Shaping a minibinder against a Nocardioides NYN domain-containing protein

The target is an NYN domain-containing protein from Nocardioides, or possibly one domain of it: MQTPKPTSSPNSRLAALVDIENLLIQDDPLSSREAGTLLTIVRGHLGAVPTRTATGPSILRRHAAALSSFGGGLTLVESSPDAADIALIEAGRVLAEAGVTDLVVVSGDHAFVELAEVARVHVLAQPGKLSRRLRLAATSVTLLPDHRVAAAQALTERAGA

The starting design is a 92-residue minibinder: SGAAEEEEKRNLRNALAILKKELKKGKKEVKDVKDPKEKKATEKDLKAFEKALNLGLAEDIPLEEVQAAYMKAIKAFAKAMGPLGKDSFNLQ

The predicted pose of the binder on its target:
Amino acid sequence: MQTPKPTSSPNSRLAALVDIENLLIQDDPLSSREAGTLLTIVRGHLGAVPTRTATGPSILRRHAAALSSFGGGLTLVESSPDAADIALIEAGRVLAEAGVTDLVVVSGDHAFVELAEVARVHVLAQPGKLSRRLRLAATSVTLLPDHRVAAAQALTERAGA
Amino acid sequence: SGAAEEEEKRNLRNALAILKKELKKGKKEVKDVKDPKEKKATEKDLKAFEKALNLGLAEDIPLEEVQAAYMKAIKAFAKAMGPLGKDSFNLQ
């Protein structure tokens, strides 16, 4: 009895890296409901794809419920400007070494450009937050809908149904 | 590999150390809670948080036990410290 051998066929093995701070730190601060809506939208795009997140303790403390519902492997980092990005990039490299072929990067930060060296990078980013360098390095780009509008519509639908 | 396992264990223990600093902050903050029932509940939650941290920081435990302690510590942190931070953290 013969079984098919893995080949160089277009078999994709996906994992996701979610830059929580890029999503949740906004010039206009997010309410808890807006943060939950944004992460729900992101999870809807990711489905069951194995997911790694990284953030510092302040964001975890403030948005613990939304992060718990979102799931995935959380790497807690120090509260410093690039600590989460560094942790996620390292996670991406480890995942690629373990056989992940495609990384879904949920961030517009150009720091993630280097992951294109080890995997096909699919970007999921908010409009206006996607760096040109990351867009050019990406295999695909999907723009997230406006989470503040989506949060307001969800509230109206519950109230006016 | 064994090297990847030790790297993961080290990363989790670093995260537990970060949470230990947060426990110290929580112990200070709980002193300012005015409602006696809320204060007592929060103090209980901080004890559970501290217990999870100590389990994960124990010497010579296998990766799976560090992982379990870390997940428990994350949940305990959110339960204990989340109420203390319910006042707005929006920056002006």

The site has a helical side, with the target's Pro57, Leu60, Arg61, Arg62, Ala64 and Ser68, and a strand side, with Arg52 and the stretch from Gly73 to Leu76. Val77 and Glu78 follow in a loop. All structures and binding effects here are predicted by computation, and none is measured.

At the outset, the binder's first helix sets Ile18 and Leu19 against the target's Leu76, Glu22 against Pro57, and Glu29 in a salt bridge with Arg61. From its third helix, Tyr70 hydrogen-bonds to the target strand, while Ile74, Phe77 and Met81 cover the region around Leu60 and Arg61. Each variant is built on the best design so far, the current lead, and compared with it.

Variant 1. A15N outperforms the starting design in silico. Ala15, in the first helix, only grazes the target's Leu76. Asparagine lies against Thr75 and Leu76 and hydrogen-bonds to the backbone of Leu74 and Leu76. The binder shifts, its Asn11 gaining a bond to the target's Thr75 as its Tyr70 loses the one to Leu74. An amide both donates and accepts hydrogen bonds, which probably suits this exposed strand backbone. A15N is carried forward.

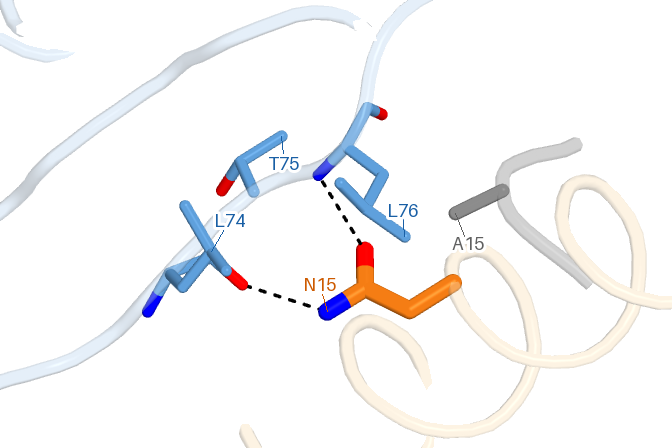
A15N beside the target's Leu74, Thr75 and Leu76, with the old side chain in gray, the new one in orange and target residues in blue. Only one of the repeated predictions is pictured each time, with dashes for its possible hydrogen bonds; the text goes by what most predictions agree on, which may be fewer bonds.

Variant 2. I18Y underperforms the current lead in silico by a wide margin. Ile18, in the first helix, rests on the target's Leu76 and Val77, but with tyrosine the binder cannot be placed reliably. A large ring with a polar tip may fit this nonpolar spot poorly. Isoleucine stays.

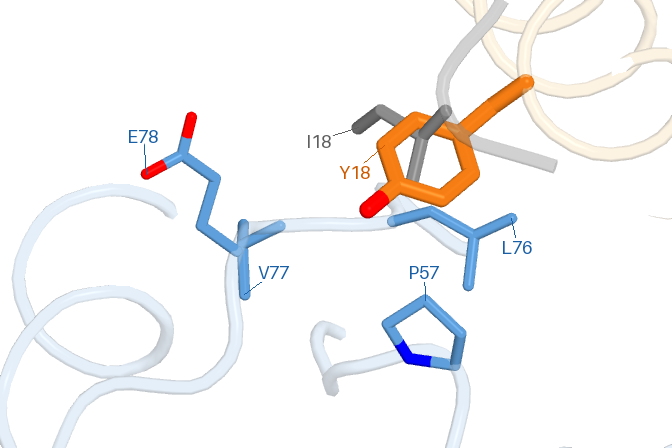
I18Y with the target's Pro57, Leu76, Val77 and Glu78.

Variant 3. The pair I18F/F77L also underperforms badly in silico. Again no trustworthy binding arrangement emerges. The mutations enlarge binder position 18 and shrink Phe77, the third-helix ring covering the target's Pro57, Leu60 and Arg61. Either could upset the fit, and both are dropped.

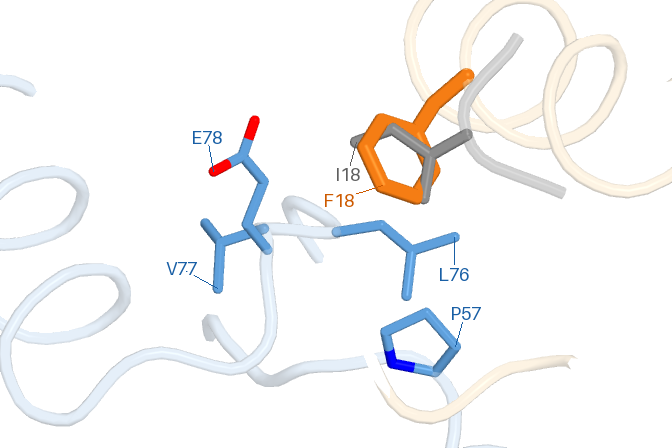
I18F near the target's Pro57, Leu76, Val77 and Glu78.

Variant 4. With E43K/I74A, the design outperforms the current lead in silico. Position 43, in the binder's second helix, has no lasting hold on the target with either charge. Position 74, in the third, meets the target's Leu60 as both isoleucine and alanine, so the larger side chain seems dispensable. These contacts do not explain the gain. Both mutations are kept.

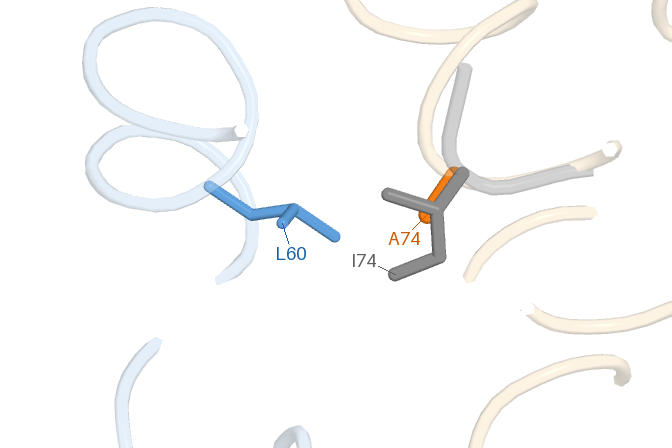
I74A opposite the target's Leu60.

Variant 5. I18F/M71I underperforms in silico. The binder's Ile18 now touches the target's Leu76 and Glu78, and phenylalanine extends that reach to Pro57 and Val77. Binder position 71, in the third helix, merely brushes Ser68 before and after. Wider contact need not mean a better fit, and the ring is a plausible suspect, since every aromatic tried at 18 has accompanied a loss. The current lead stands.

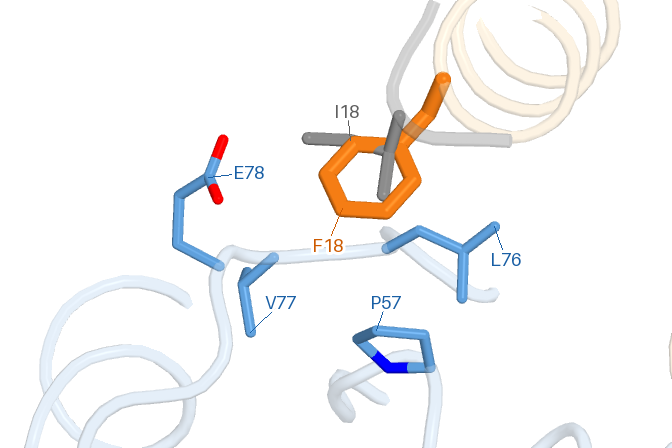
I18F among the target's Pro57, Leu76, Val77 and Glu78.

Variant 6. E29M performs about level with the current lead in silico. In this design the binder's Glu29 no longer holds its starting salt bridge to the target's Arg61, and methionine finds no regular partner either. There is apparently little to lose or gain, and glutamate remains.

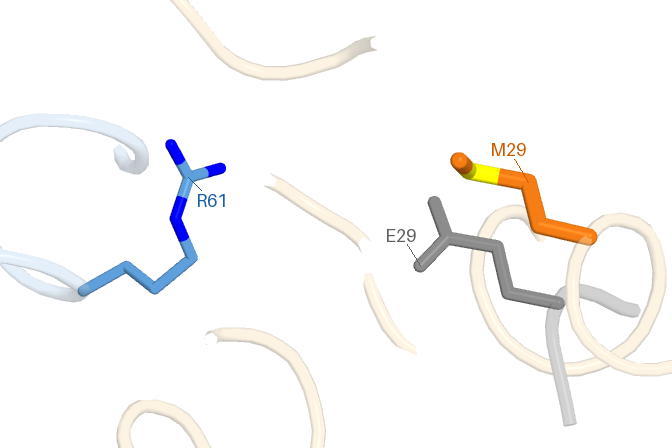
E29M and the target's Arg61.

Variant 7. Together, N11R/Y70F outperform the current lead in silico. In the first helix, Asn11 hydrogen-bonds to the target's Thr75 and the backbone of Leu74. Arginine keeps the backbone bond, gives up Thr75 and lies along Gly73 and Leu74. The binder's Tyr70 has by now only glancing contact with Leu60 and Leu74, whereas phenylalanine settles against the target's Leu74 and Leu76. The binder's Met71 also closes on Ser68. Shedding an unused hydroxyl beside leucines may help, as may arginine's reach, but their effects cannot be separated. Both go forward.

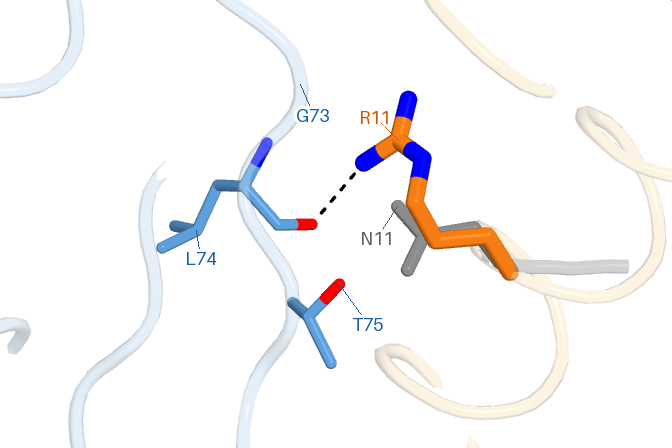
N11R alongside the target's Gly73, Leu74 and Thr75.

Variant 8. A74V/A78G/K86E outperforms the current lead in silico. In the third helix, Val74 keeps alanine's contact with the target's Leu60, while Gly78 only skims Arg61 and Ala64, where alanine pressed on Arg61. Position 86, in the fourth helix, has no consistent contact either way. Elsewhere, the binder's Ile18 gains the target's Pro57 and Val77, and Glu29 recovers its salt bridge to Arg61, though Arg11 stops lying against Leu74 and Phe77 leaves Pro57. The size changes may let the helices seat better. All three mutations are adopted, with none singled out as the cause.

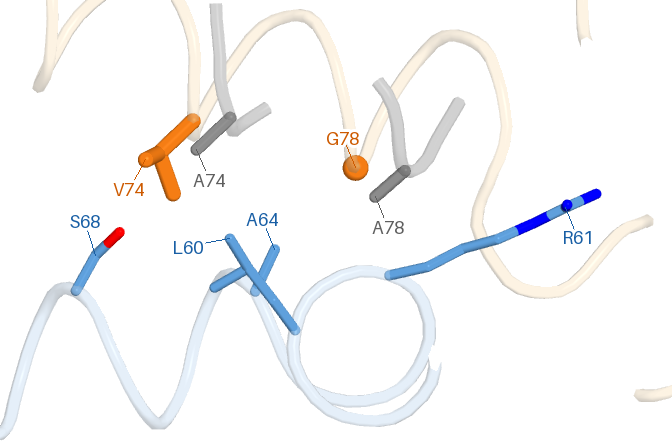
A74V and A78G facing the target's Leu60, Arg61, Ala64 and Ser68.

Variant 9. On its own, L19V underperforms sharply in silico. The binder's Leu19 sits against the target's Leu76, while valine hardly reaches Leu76 or Leu60. Valine is shorter and less comfortable in a helix, so it probably leaves this hydrophobic spot underfilled. Leucine is retained.

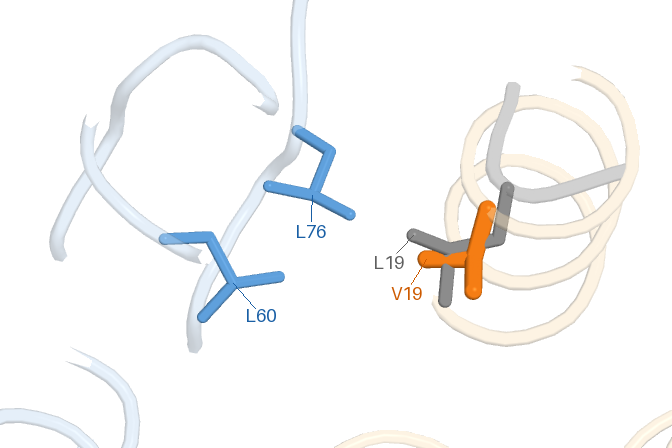
L19V near the target's Leu60 and Leu76.

Variant 10. L19F/G78W heavily underperforms the current lead in silico. The binder's Phe19 adds the target's Leu60 to its Leu76 contact, and Trp78, replacing a glycine that scarcely touched, meets Ala64 and hydrogen-bonds to the backbone of Arg61. But the binder moves: Glu29 loses its salt bridge, Val74 leaves the target's Leu60, and Ile18 trades Val77 for Glu78, although Phe77 regains Pro57. The added bulk may push the helices out of place. Neither mutation is kept.

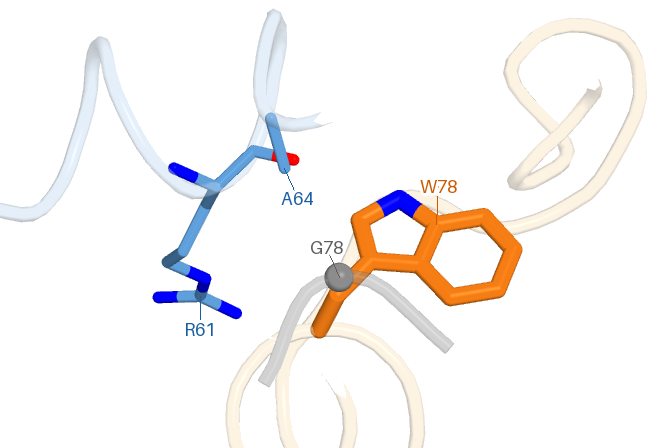
G78W next to the target's Arg61 and Ala64.

Variant 11. In silico, L19F/E22Q/F70M underperforms by a long way. Phe19 again reaches the target's Leu60 as well as Leu76, and the binder's Val74 again loses Leu60, hinting that the ring crowds its neighbor out. Gln22 preserves glutamate's contact with Pro57, while Met70 has only a faint touch on the target's Leu74, where phenylalanine sat firmly. The blame cannot be divided, and the current lead is unchanged.

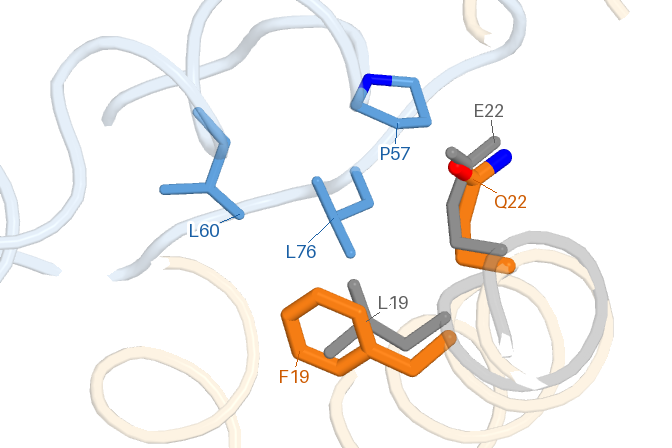
L19F and E22Q with the target's Pro57, Leu60 and Leu76.

Variant 12. L19T/F77M/M81R greatly underperforms in silico. Threonine, short and polar, all but loses the binder's position 19 contact with the target's Leu76. Met77 still covers Leu60 and Arg61, as phenylalanine did. At the binder's Met81, arginine gives up both close contact with the target's Arg61 and a backbone hydrogen bond to it. Like charges may repel there, although shortening position 19 was damaging even alone. The set is discarded.

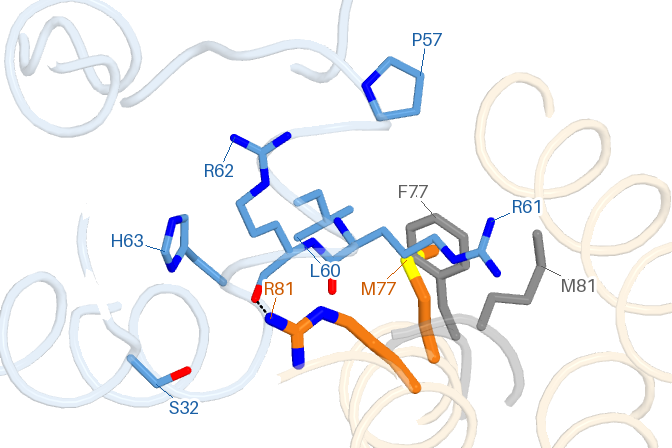
F77M and M81R around the target's Pro57, Leu60, Arg61 and Arg62.

Variant 13. E22M/E29I underperforms the current lead severely in silico. The binder's Met22 rests on the target's Pro57 as glutamate did, but Ile18 loses that proline. Ile29 cannot form the salt bridge to Arg61, and new bridges from the binder's Glu86 to Arg61 and Arg62 do not rescue the design. Unlike variant 6, this one removes Glu29 while it is engaged, which may account for part of the difference. Both glutamates stay.

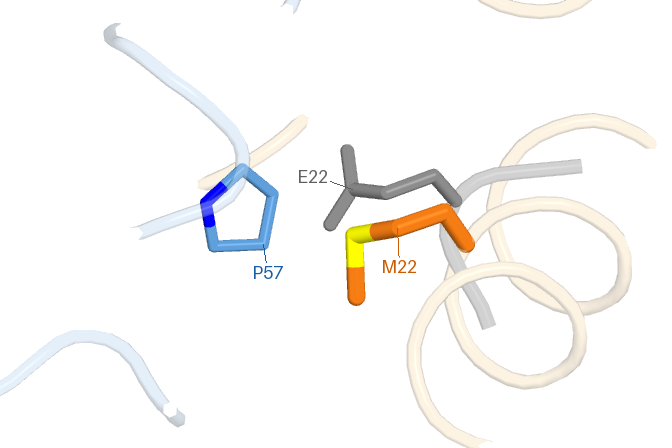
E22M against the target's Pro57.

Variant 14. The reversion N15A underperforms in silico. Alanine still touches the target's Leu76, but loses Thr75 and the hydrogen bonds to the backbone of Leu74 and Leu76. The binder's Arg11 trades Gly73 for a bond to Thr75, while its Ile18 and Lys75 pick up the target's Glu78 and Ser68, respectively. Taken with variant 1, this points to the amide's grip on the strand as the benefit. Asn15 remains.

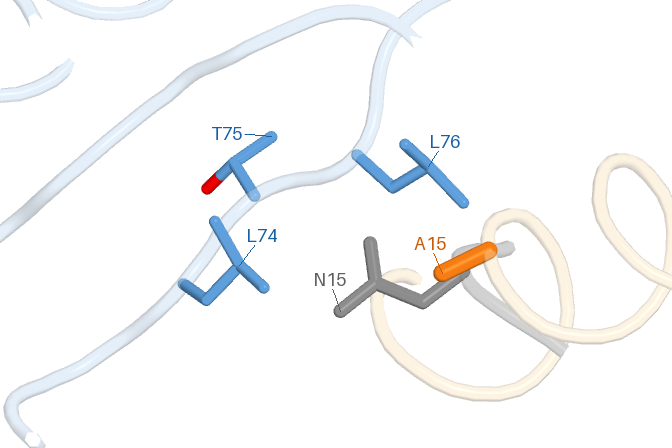
N15A beside the target's Leu74, Thr75 and Leu76.

Variant 15. With E8Y/F70L, the design underperforms steeply in silico. The binder's Glu8, early in the first helix, lightly touches the target's Arg52; tyrosine makes no stable contact, and Arg11 meets Arg52 instead. Leu70 loses phenylalanine's hold on the target's Leu74. As with methionine, the missing ring is a likely contributor, though neither substitution is tested alone. The current lead holds.

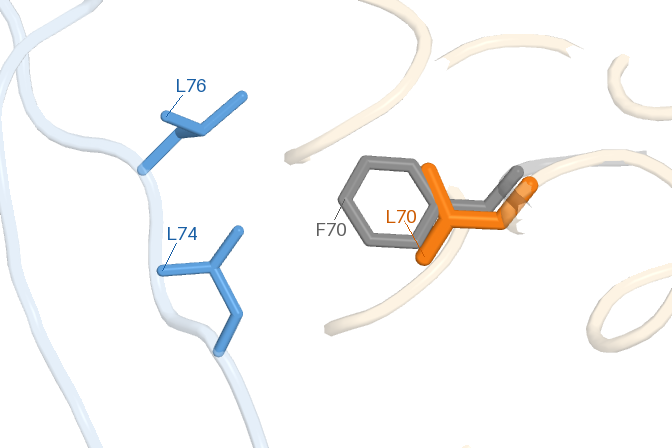
F70L near the target's Leu74 and Leu76.

Variant 16. R11K/N15Q underperforms the current lead in silico. The binder's Lys11 lets go of the target's Gly73 and the backbone of Leu74, both held by arginine. Gln15 still lies against Thr75 and Leu76 and bonds to the Leu76 backbone, but not to that of Leu74. New contacts from the binder's Ile18 and Val74 to the target's Glu78 and Leu74 do not compensate. Strand recognition seems to depend on exact length and geometry, and both mutations are left behind.

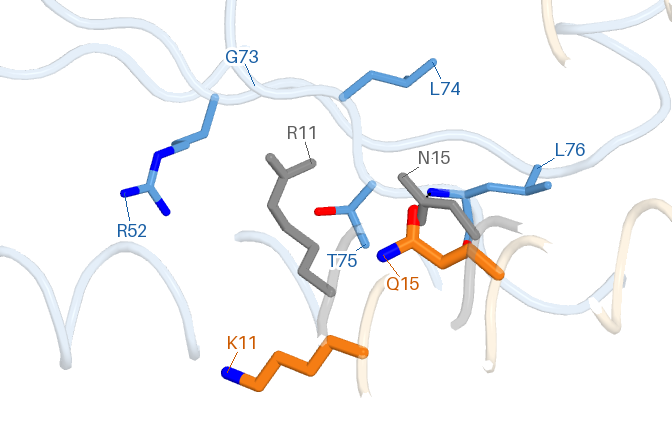
R11K and N15Q with the target's Arg52 and Gly73 through Leu76.

Variant 17. L19Y/E29D underperforms drastically in silico. The prediction offers no dependable placement, so there are no new contacts to read. Tyrosine may overfill the space the binder's Leu19 occupies beside the target's Leu76, and aspartate may be too short to reach Arg61 as Glu29 does. Neither is taken up.

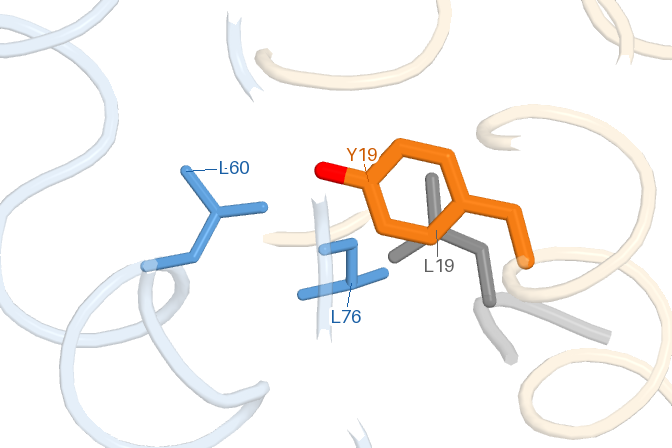
L19Y by the target's Leu60 and Leu76.

Variant 18. M71T roughly matches the current lead in silico. Threonine loses the binder's marginal Met71 contact with the target's Ser68, while Arg11 gains the target's Leu74 and Val74 gains Ala64. Position 71 appears peripheral, and methionine stays.

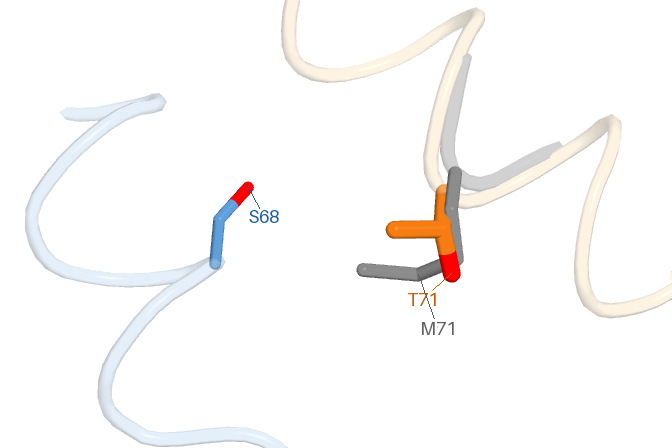
M71T and the target's Ser68.

The best design overall is variant 8, which carries N11R/A15N/E43K/Y70F/I74V/A78G/K86E. It far outperforms the starting design in silico, and its interface is predicted with confidence.

Its sequence is: SGAAEEEEKRRLRNNLAILKKELKKGKKEVKDVKDPKEKKATKKDLKAFEKALNLGLAEDIPLEEVQAAFMKAVKAFGKAMGPLGEDSFNLQ

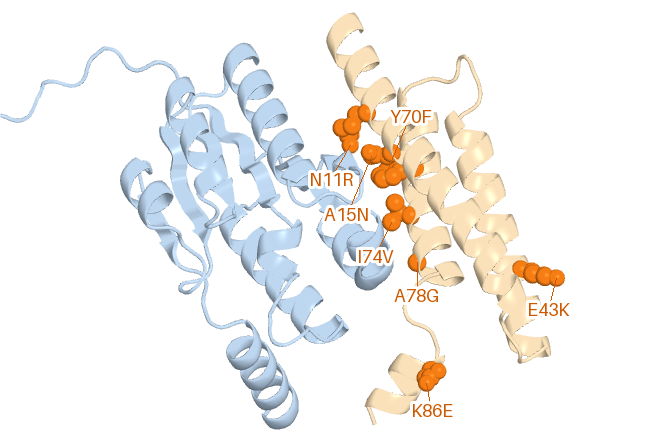
The final complex, with the target in pale blue, the binder in pale orange and side chains that differ from the start as orange spheres.

What does this target want from a binder? Along its strand, the predictions favor side chains that hydrogen-bond to the backbone. Asn15 has the clearest support, and Arg11 works beside it. Around the target's Leu76, they favor medium-sized aliphatic residues, the binder's Ile18 and Leu19. Rings at either position, or shorter side chains at 19, consistently accompany poorer predictions.

Toward the target's Leu74, Leu60 and Arg61, the favored design presents nonpolar Phe70, Val74, Phe77 and Met81, with tiny Gly78 among them. At the rim, its Glu29 pairs with the target's Arg61 and Glu22 rests on Pro57. Its Lys21 also pairs with the target's Glu78, and Pro83 lies against Arg62, though neither is varied. Position 71 looks tolerant.

With less certainty, because these mutations come in groups, the predictions argue against losing the rings at binder positions 70 and 77, adding bulk at 78, putting a positive charge at 81, or removing an engaged Glu29. Above all, they favor side chains of the right size and shape over those that simply touch more of the target.